Scientist: The target is a DUF6950 domain-containing protein from a marine sediment metagenome.

Target sequence: MSTLVVRQRSWRPALLAWAIEVRGQPYVWGETDCGALVCKALRLQFGVELFAALPPWSSARSALRAWGVLLKEAGGGYATLLSRMGATEVRGRVRGRWPMGTILISREDVGPLPALGIYVDPIVVQSDQECGVQWSDPSTADIESAWLFEQVVLNHG

Starting minibinder: MTLRELLQEIYDALTGKNVDPDDVAVFLRAEADYYAEVTGLPAAEKERILGEFFAKVEEYARRR

Co-folded model of the target and the binder:
Amino acid sequence: MSTLVVRQRSWRPALLAWAIEVRGQPYVWGETDCGALVCKALRLQFGVELFAALPPWSSARSALRAWGVLLKEAGGGYATLLSRMGATEVRGRVRGRWPMGTILISREDVGPLPALGIYVDPIVVQSDQECGVQWSDPSTADIESAWLFEQVVLNHG
Amino acid sequence: MTLRELLQEIYDALTGKNVDPDDVAVFLRAEADYYAEVTGLPAAEKERILGEFFAKVEEYARRR
């Protein structure tokens, strides 16, 4: 049985406030790494833990182990994983903008995994191991692909 | 949801967290611009409503 979950009523202000609150925080595996930021951004939008199967991680090694299981089960990288989870690829932009909440897969890596970002119009929230959580200009981003969850489907077994 | 309702929610959320007035203004404009592009709201109406919120941001800045 599957449950369809739509975005919460005040999700845009929640993402905006979060982007400001998280800016400048140090990079911490399991809390403010790019994977953790994506999980948080989705929770703020939908009120559910989309990646509930992920074990906790606290290091690059345990992050790779945790995410690696999901990626292997999906049969590919983040793009394949997100697609299988129900995200739709965003192939165009309105005046250079992605929809708020779009997950960006960078062509650059952060350690052993591709870097992820969250578009919180008009900036990209991303985490850098040396500089921490920062806002970056979407016009300069080297993006492999962009993915948006219009809704989330939860399976109950 | 109307543009005014959206901007009010954003304004309240950000000022409630003592966000820098300049950042509040940046996000208000960004969201108003996007709203108008996707809904077709005329630019004059967008700017009129946004102006109301910029006045609120000026008051907020004076009280901090």
């Amino acid at each position: 049985m599957s449950t369809l979950v739509v975005r919460q009523r005040s999700w845009r202000p929640a993402l905006l406030a979060w982007a400001i609150e998280v800016r400048g925080q140090p990079y911490v595996w399991g809390e403010t790494d790019c994977g953790a930021l994506v999980c948080k951004a989705l929770r703020l939008q939908f009120g559910v833990e989309l990646f509930a199967a992920l074990p906790p991680w606290s290091s690059a090694r345990s992050a790779l182990r945790a995410w690696g299981v999901l990626l292997k089960e999906a049969g590919g990288g983040y793009a394949t994983l997100l697609s299988r989870m129900g995200a739709t690829e965003v192939r165009g932009r309105v005046r250079g903008r992605w929809p708020m909440g779009t997950i960006l897969i960078s062509r650059e890596d952060v350690g052993p995994l591709p870097a992820l970002g969250i578009y919180v119009d008009p900036i990209v929230v991303q985490s850098d191991q040396e500089c921490g959580v920062q806002w970056s200009d979407p016009s300069t981003a080297d993006i492999e692909s962009a993915w948006l969850f219009e809704q989330v489907v939860l399976n109950h077994g | 949801m109307t543009l005014r309702e959206l901007l009010q929610e954003i304004y309240d959320a950000l000022t409630g967290k003592n966000v820098d007035p300049d950042d509040v203004a940046v996000f208000l404009r960004a969201e108003a611009d996007y709203y108008a592009e996707v809904t077709g709201l005329p630019a004059a109406e967008k700017e009129r409503i946004l102006g109301e919120f910029f006045a609120k941001v000026e008051e907020y800045a004076r009280r901090r």

Colleague: Nothing here is measured; every structure and every effect on binding is a model's prediction.

Scientist: The binder's A30, in helix 2, touches target P122 and makes a backbone hydrogen bond to target R97. How would A30H change the interaction?

Colleague: It is predicted to weaken it. The model can no longer place the binder reliably, perhaps because a ring needs more room than alanine leaves. The starting design stays.

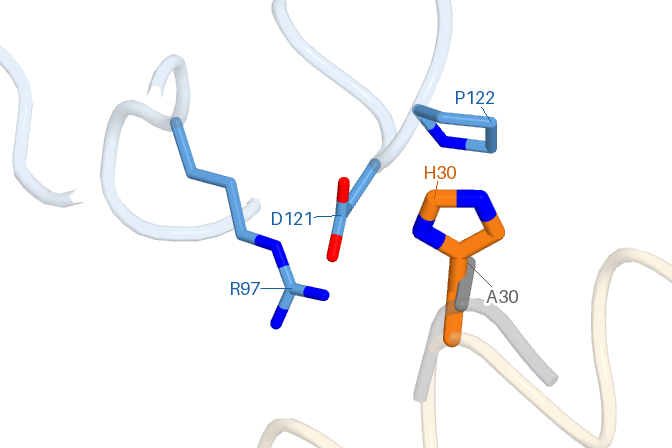
A30H beside target R97, D121 and P122, with the old side chain gray, the new one orange and target residues blue. The close-ups each come from a single predicted structure, whose polar contacts are dashed; the text counts only contacts that most of the models share.

Scientist: Binder V19, in the loop after helix 1, touches only target I20. Does V19H improve binding?

Colleague: Yes, predicted binding improves greatly, making this the best design so far. Histidine reaches target A17, I20 and E21. Binder K17 also gains a salt bridge to E21, while binder E9 and D23 meet target P13 and I20. The partly polar ring probably suits this border between greasy and charged surface.

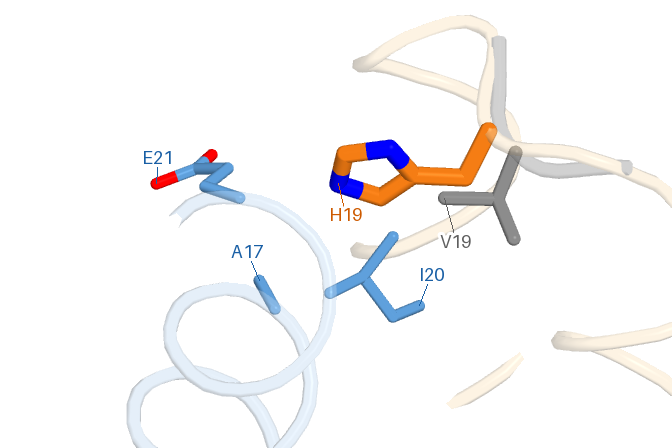
V19H with target A17, I20 and E21.

Scientist: Binder L14, in helix 1, rests against target L16, A17 and I20. Binder E31, in helix 2, forms a salt bridge with target R12 but lies near the negative target D121. Does L14M with E31R strengthen the hold?

Colleague: No, predicted binding gets much weaker, with no dependable bound structure. Arginine may repel R12, and methionine may fit less snugly, but this variant cannot separate the two.

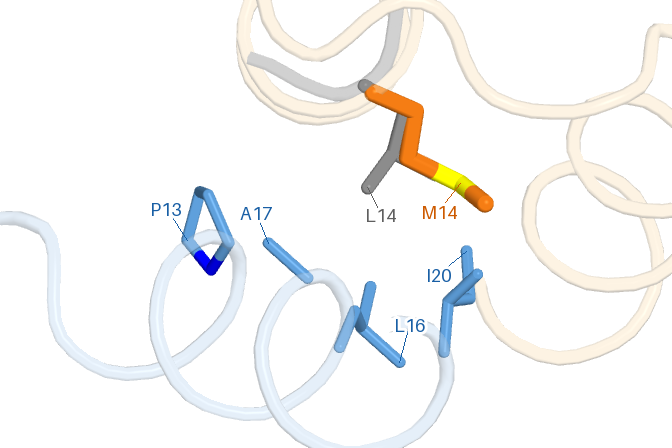
L14M, laid onto the earlier design's pose, with target P13, L16, A17 and I20.

Scientist: Binder A13, in helix 1, just grazes target P13. In what direction, if any, would A13I move binding?

Colleague: Sharply downward, in the prediction. Isoleucine does sit against P13, so the contacts don't explain the drop. Its branched bulk may hinder the helices' close approach.

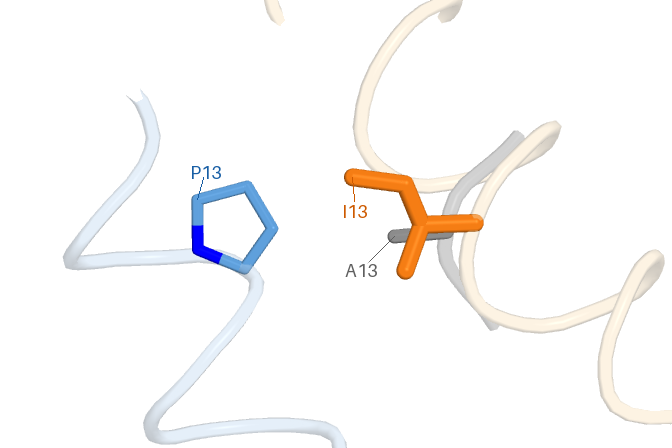
A13I with target P13.

Scientist: Binder E37, in helix 2, touches target V94 and forms a salt bridge with target R95. Tell me plainly whether E37D helps or harms.

Colleague: Neither, really, as modelled. Aspartate loses V94 but keeps the contact and salt bridge with R95, which may be enough. The V19H design remains the best so far.

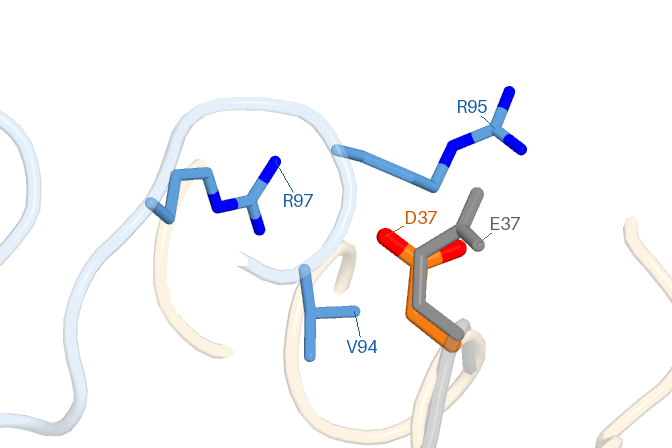
E37D with target V94, R95 and R97.

Scientist: Binder F27, in helix 2, contacts target L16, I20, D121, P122, I123 and W135, while binder A13 grazes target P13. Does A13H with F27L bring stronger binding than the best design so far?

Colleague: No, predicted binding weakens greatly, and the binder's placement becomes uncertain. Leucine may underfill the ring's largely hydrophobic site, but enlarging A13 has already fared badly, so either substitution could be responsible.

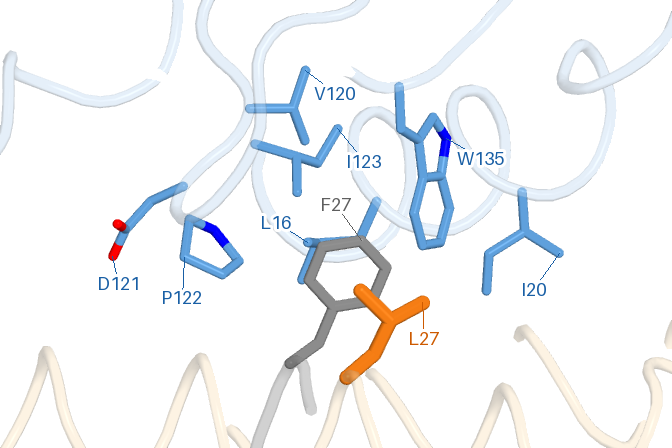
F27L with target L16, I20, V120, D121, P122, I123 and W135.

Scientist: How would F27Y, at that same site, change the interaction together with Y34K? Binder Y34, further along helix 2, touches target V94.

Colleague: The pair is predicted to weaken it severely, leaving no trustworthy arrangement. Burying a hydroxyl can be costly, and lysine would bring positive charge toward an arginine-rich surface. Neither explanation is isolated.

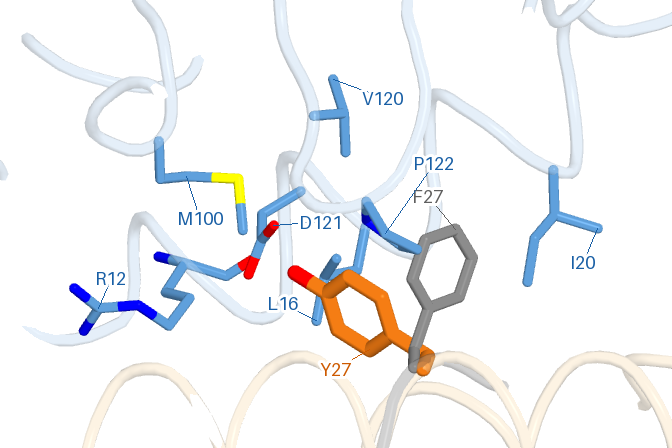
F27Y, laid onto the earlier design's pose, with target R12, L16, I20, M100, V120, D121 and P122.

Scientist: Binder D23, in helix 2, touches target I20 and W135, and binder E37 has its contacts with target V94 and R95. Does D23E with E37L improve binding?

Colleague: No, it makes predicted binding worse. E23 keeps its neighbours and adds a salt bridge to target R23. L37 still touches V94 and R95 but cannot form a salt bridge. One charge pair is traded for another, and the responsibility is unclear.

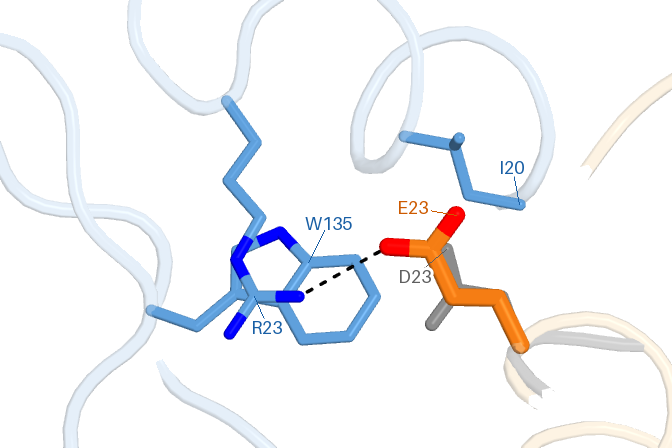
D23E with target I20, R23 and W135.

Scientist: Binder I10, in helix 1, lies against target L16. Does I10F strengthen the hold?

Colleague: No, the expected hold is far weaker, and the model finds no convincing complex. Both residues are hydrophobic, so the ring's size or shape is the likely trouble.

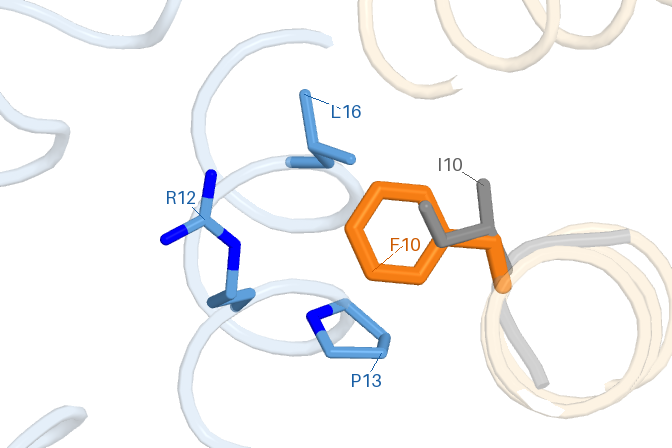
I10F with target R12, P13 and L16.

Scientist: Binder E31 lies against target R12, pairs with its charge, and sits near target D121. Which way, if any, would E31D move binding?

Colleague: Downward, by the prediction. The salt bridge survives and the close approach to D121 disappears, but so does the packing against R12. Glutamate's extra length seems to matter.

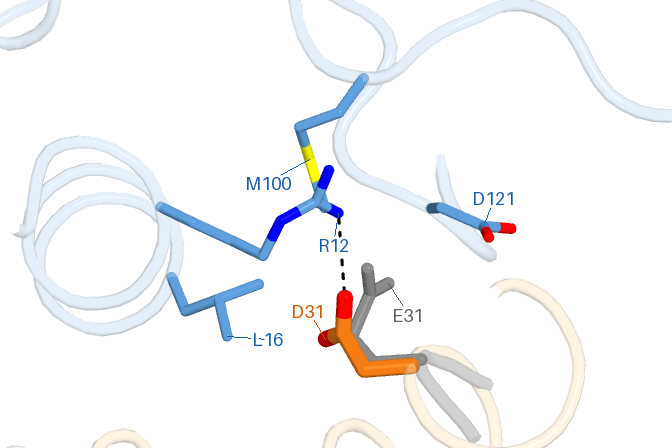
E31D with target R12, L16, M100 and D121.

Scientist: Binder E9, in helix 1, hydrogen-bonds to target S10 and touches target P13. Binder A30 meets target D121 and P122 and has its backbone bond to R97. Does E9K with A30I help or harm?

Colleague: It harms predicted binding badly, and no reliable placement emerges. Lysine could disrupt the S10 bond, and isoleucine could crowd position 30, as histidine may have. Their shares are unknown.

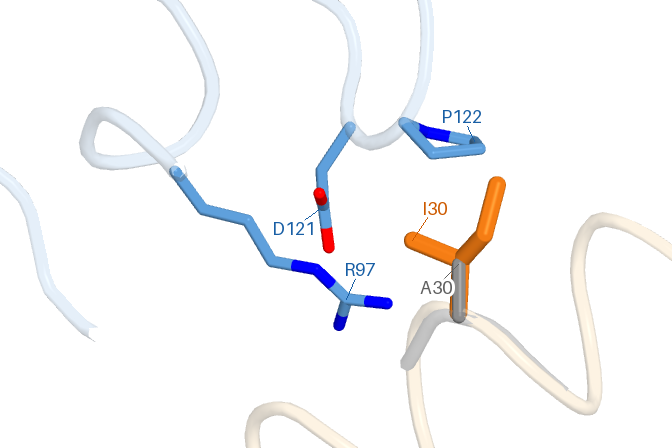
A30I, laid onto the earlier design's pose, with target R97, D121 and P122.

Scientist: Does D23E alone, at the binder position touching target I20 and W135, bring stronger binding?

Colleague: No, predicted binding weakens greatly. The salt bridge to target R23 appears again, but binder E9 loses target P13 and binder H19 loses target E21. The longer side chain may shift the binder unfavorably. The variant that also carried E37L fell less, so its lost R95 bridge need not explain its decline.

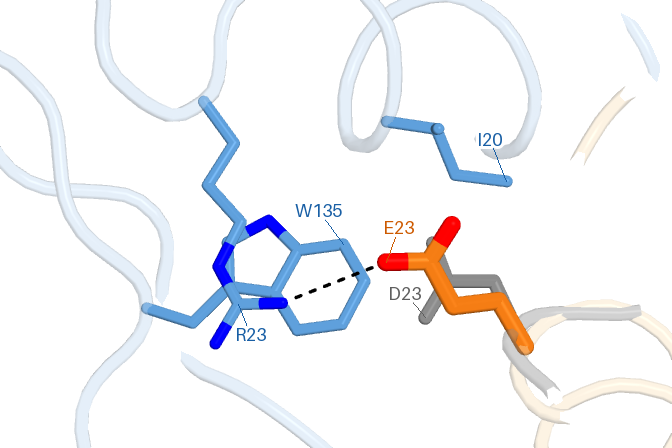
D23E with target I20, R23 and W135.

Scientist: Binder H19 spans target A17, I20 and E21 from the loop. How would H19L change the interaction?

Colleague: It would weaken it, according to the model. Leucine touches only I20, as valine did. Binder K17 and Y34 pick up target I20 and R12, but binder L14 loses target L16 and A17, and binder E9 loses target P13. Hydrophobicity alone apparently cannot replace histidine's shape and polarity.

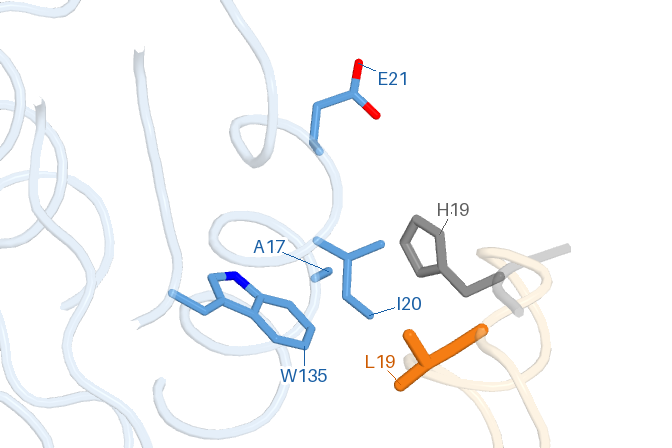
H19L with target A17, I20, E21 and W135.

Scientist: Does E31H, replacing the binder's salt-bridge partner for target R12, improve binding?

Colleague: No, predicted binding is far worse, with the binder's position unresolved. Histidine lacks the negative charge. Together with the milder loss from aspartate, this suggests that both charge and reach count.

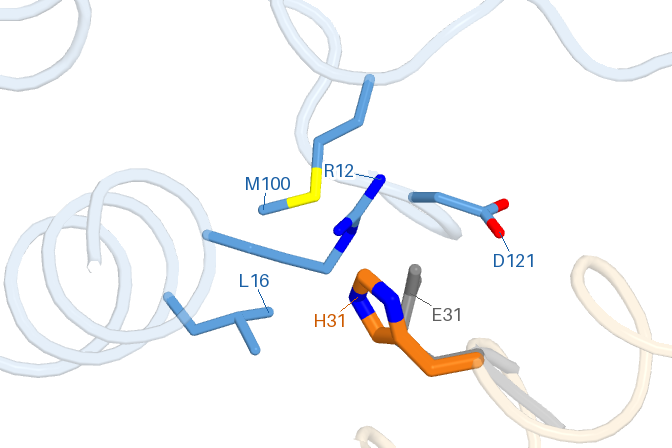
E31H with target R12, L16, M100 and D121.

Scientist: Binder V26, in helix 2, touches target P122. Does V26F strengthen the hold?

Colleague: Yes, it strengthens predicted binding, and joins V19H in the best design so far. The ring covers target P122, I123 and W135, plausibly burying more hydrophobic surface. Binder E31 now touches target D121, while binder A30 leaves it and binder D23 leaves W135.

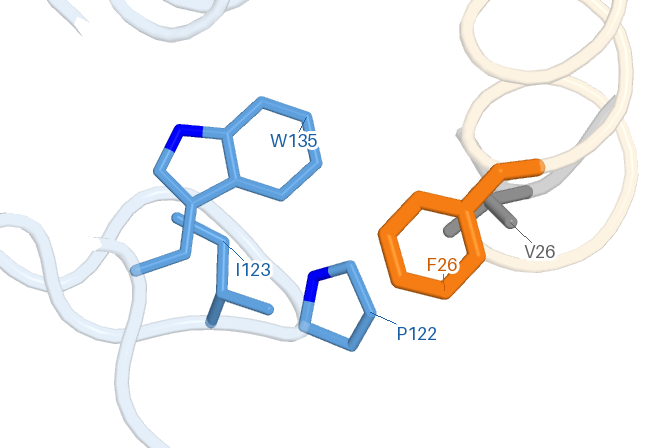
V26F with target P122, I123 and W135.

Scientist: With binder F26 against those three target residues, which way, if any, would F26L move binding?

Colleague: It stays about put in the prediction, so F26 is kept. Leucine touches only P122, while binder D23 regains target W135, and binder A30 replaces E31 against target D121. Those shifts may compensate. The ring's extra contacts seem dispensable, so being larger than valine may be what matters.

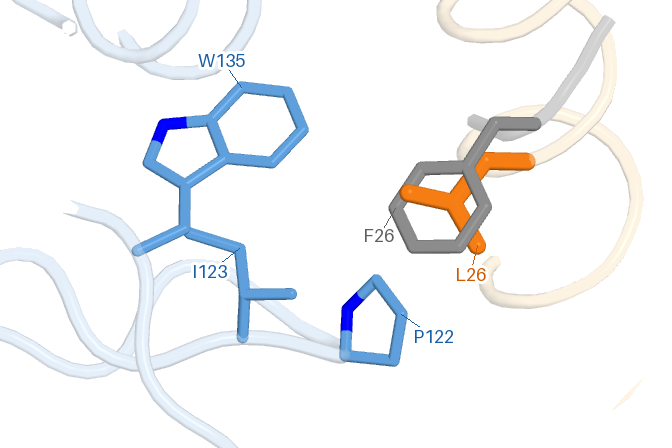
F26L with target P122, I123 and W135.

Scientist: Binder E37 touches target R95 and forms a salt bridge with it, while neighbouring binder V38 has no steady target contact. Does E37D with V38E help or harm?

Colleague: It helps predicted binding, and both substitutions are kept. D37 still touches R95, but its salt bridge moves to target R97. Binder H19 gains a hydrogen bond to target A17's backbone, binder Y34 meets target R12, and binder A30 loses its backbone bond to R97. E38 has no steady contact either, though its charge may suit the arginine-rich region. E37D alone was about neutral before V26F, and V38E never appears alone, so neither can take the credit.

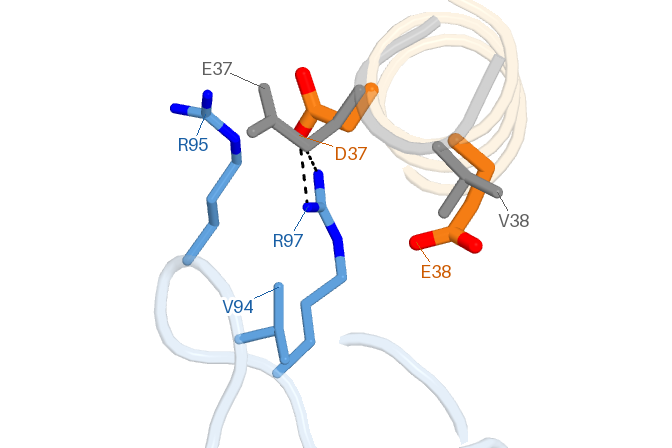
E37D and V38E with target V94, R95 and R97.

Scientist: Which design is best overall?

Colleague: The one carrying V19H, V26F, E37D and V38E. Its interface is confidently modelled, and its predicted binding is far better than the start's.

Final sequence: MTLRELLQEIYDALTGKNHDPDDVAFFLRAEADYYADETGLPAAEKERILGEFFAKVEEYARRR

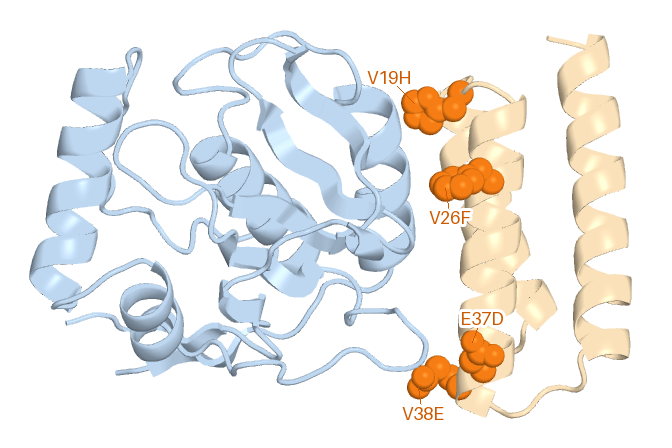
The whole final complex, with the target pale blue, the binder pale orange and side chains that differ from the start as orange spheres.

Scientist: What does this target want from a binder?

Colleague: The predictions favor a hydrophobic centre with polar edges. Binder I10, L14 and F27 cover the target helix around L16 and I20, and F27 also reaches target P122, I123 and W135. Phenylalanine or leucine suits binder position 26 beside it. At the edges, they favor histidine at binder 19 against target A17, I20 and E21, and glutamate at binder 31 for target R12. An acid at binder 37 pairs with target R95 or R97, though its necessity is unproven.

They argue against enlarging binder A13 or A30, putting phenylalanine at 10, lengthening D23, and shortening or neutralizing E31. Binder E9, L14, F27 and Y34 are sensible to keep, but their replacements come only in pairs, so that evidence is weaker. Above all, a new salt bridge or added bulk does not guarantee better predicted binding.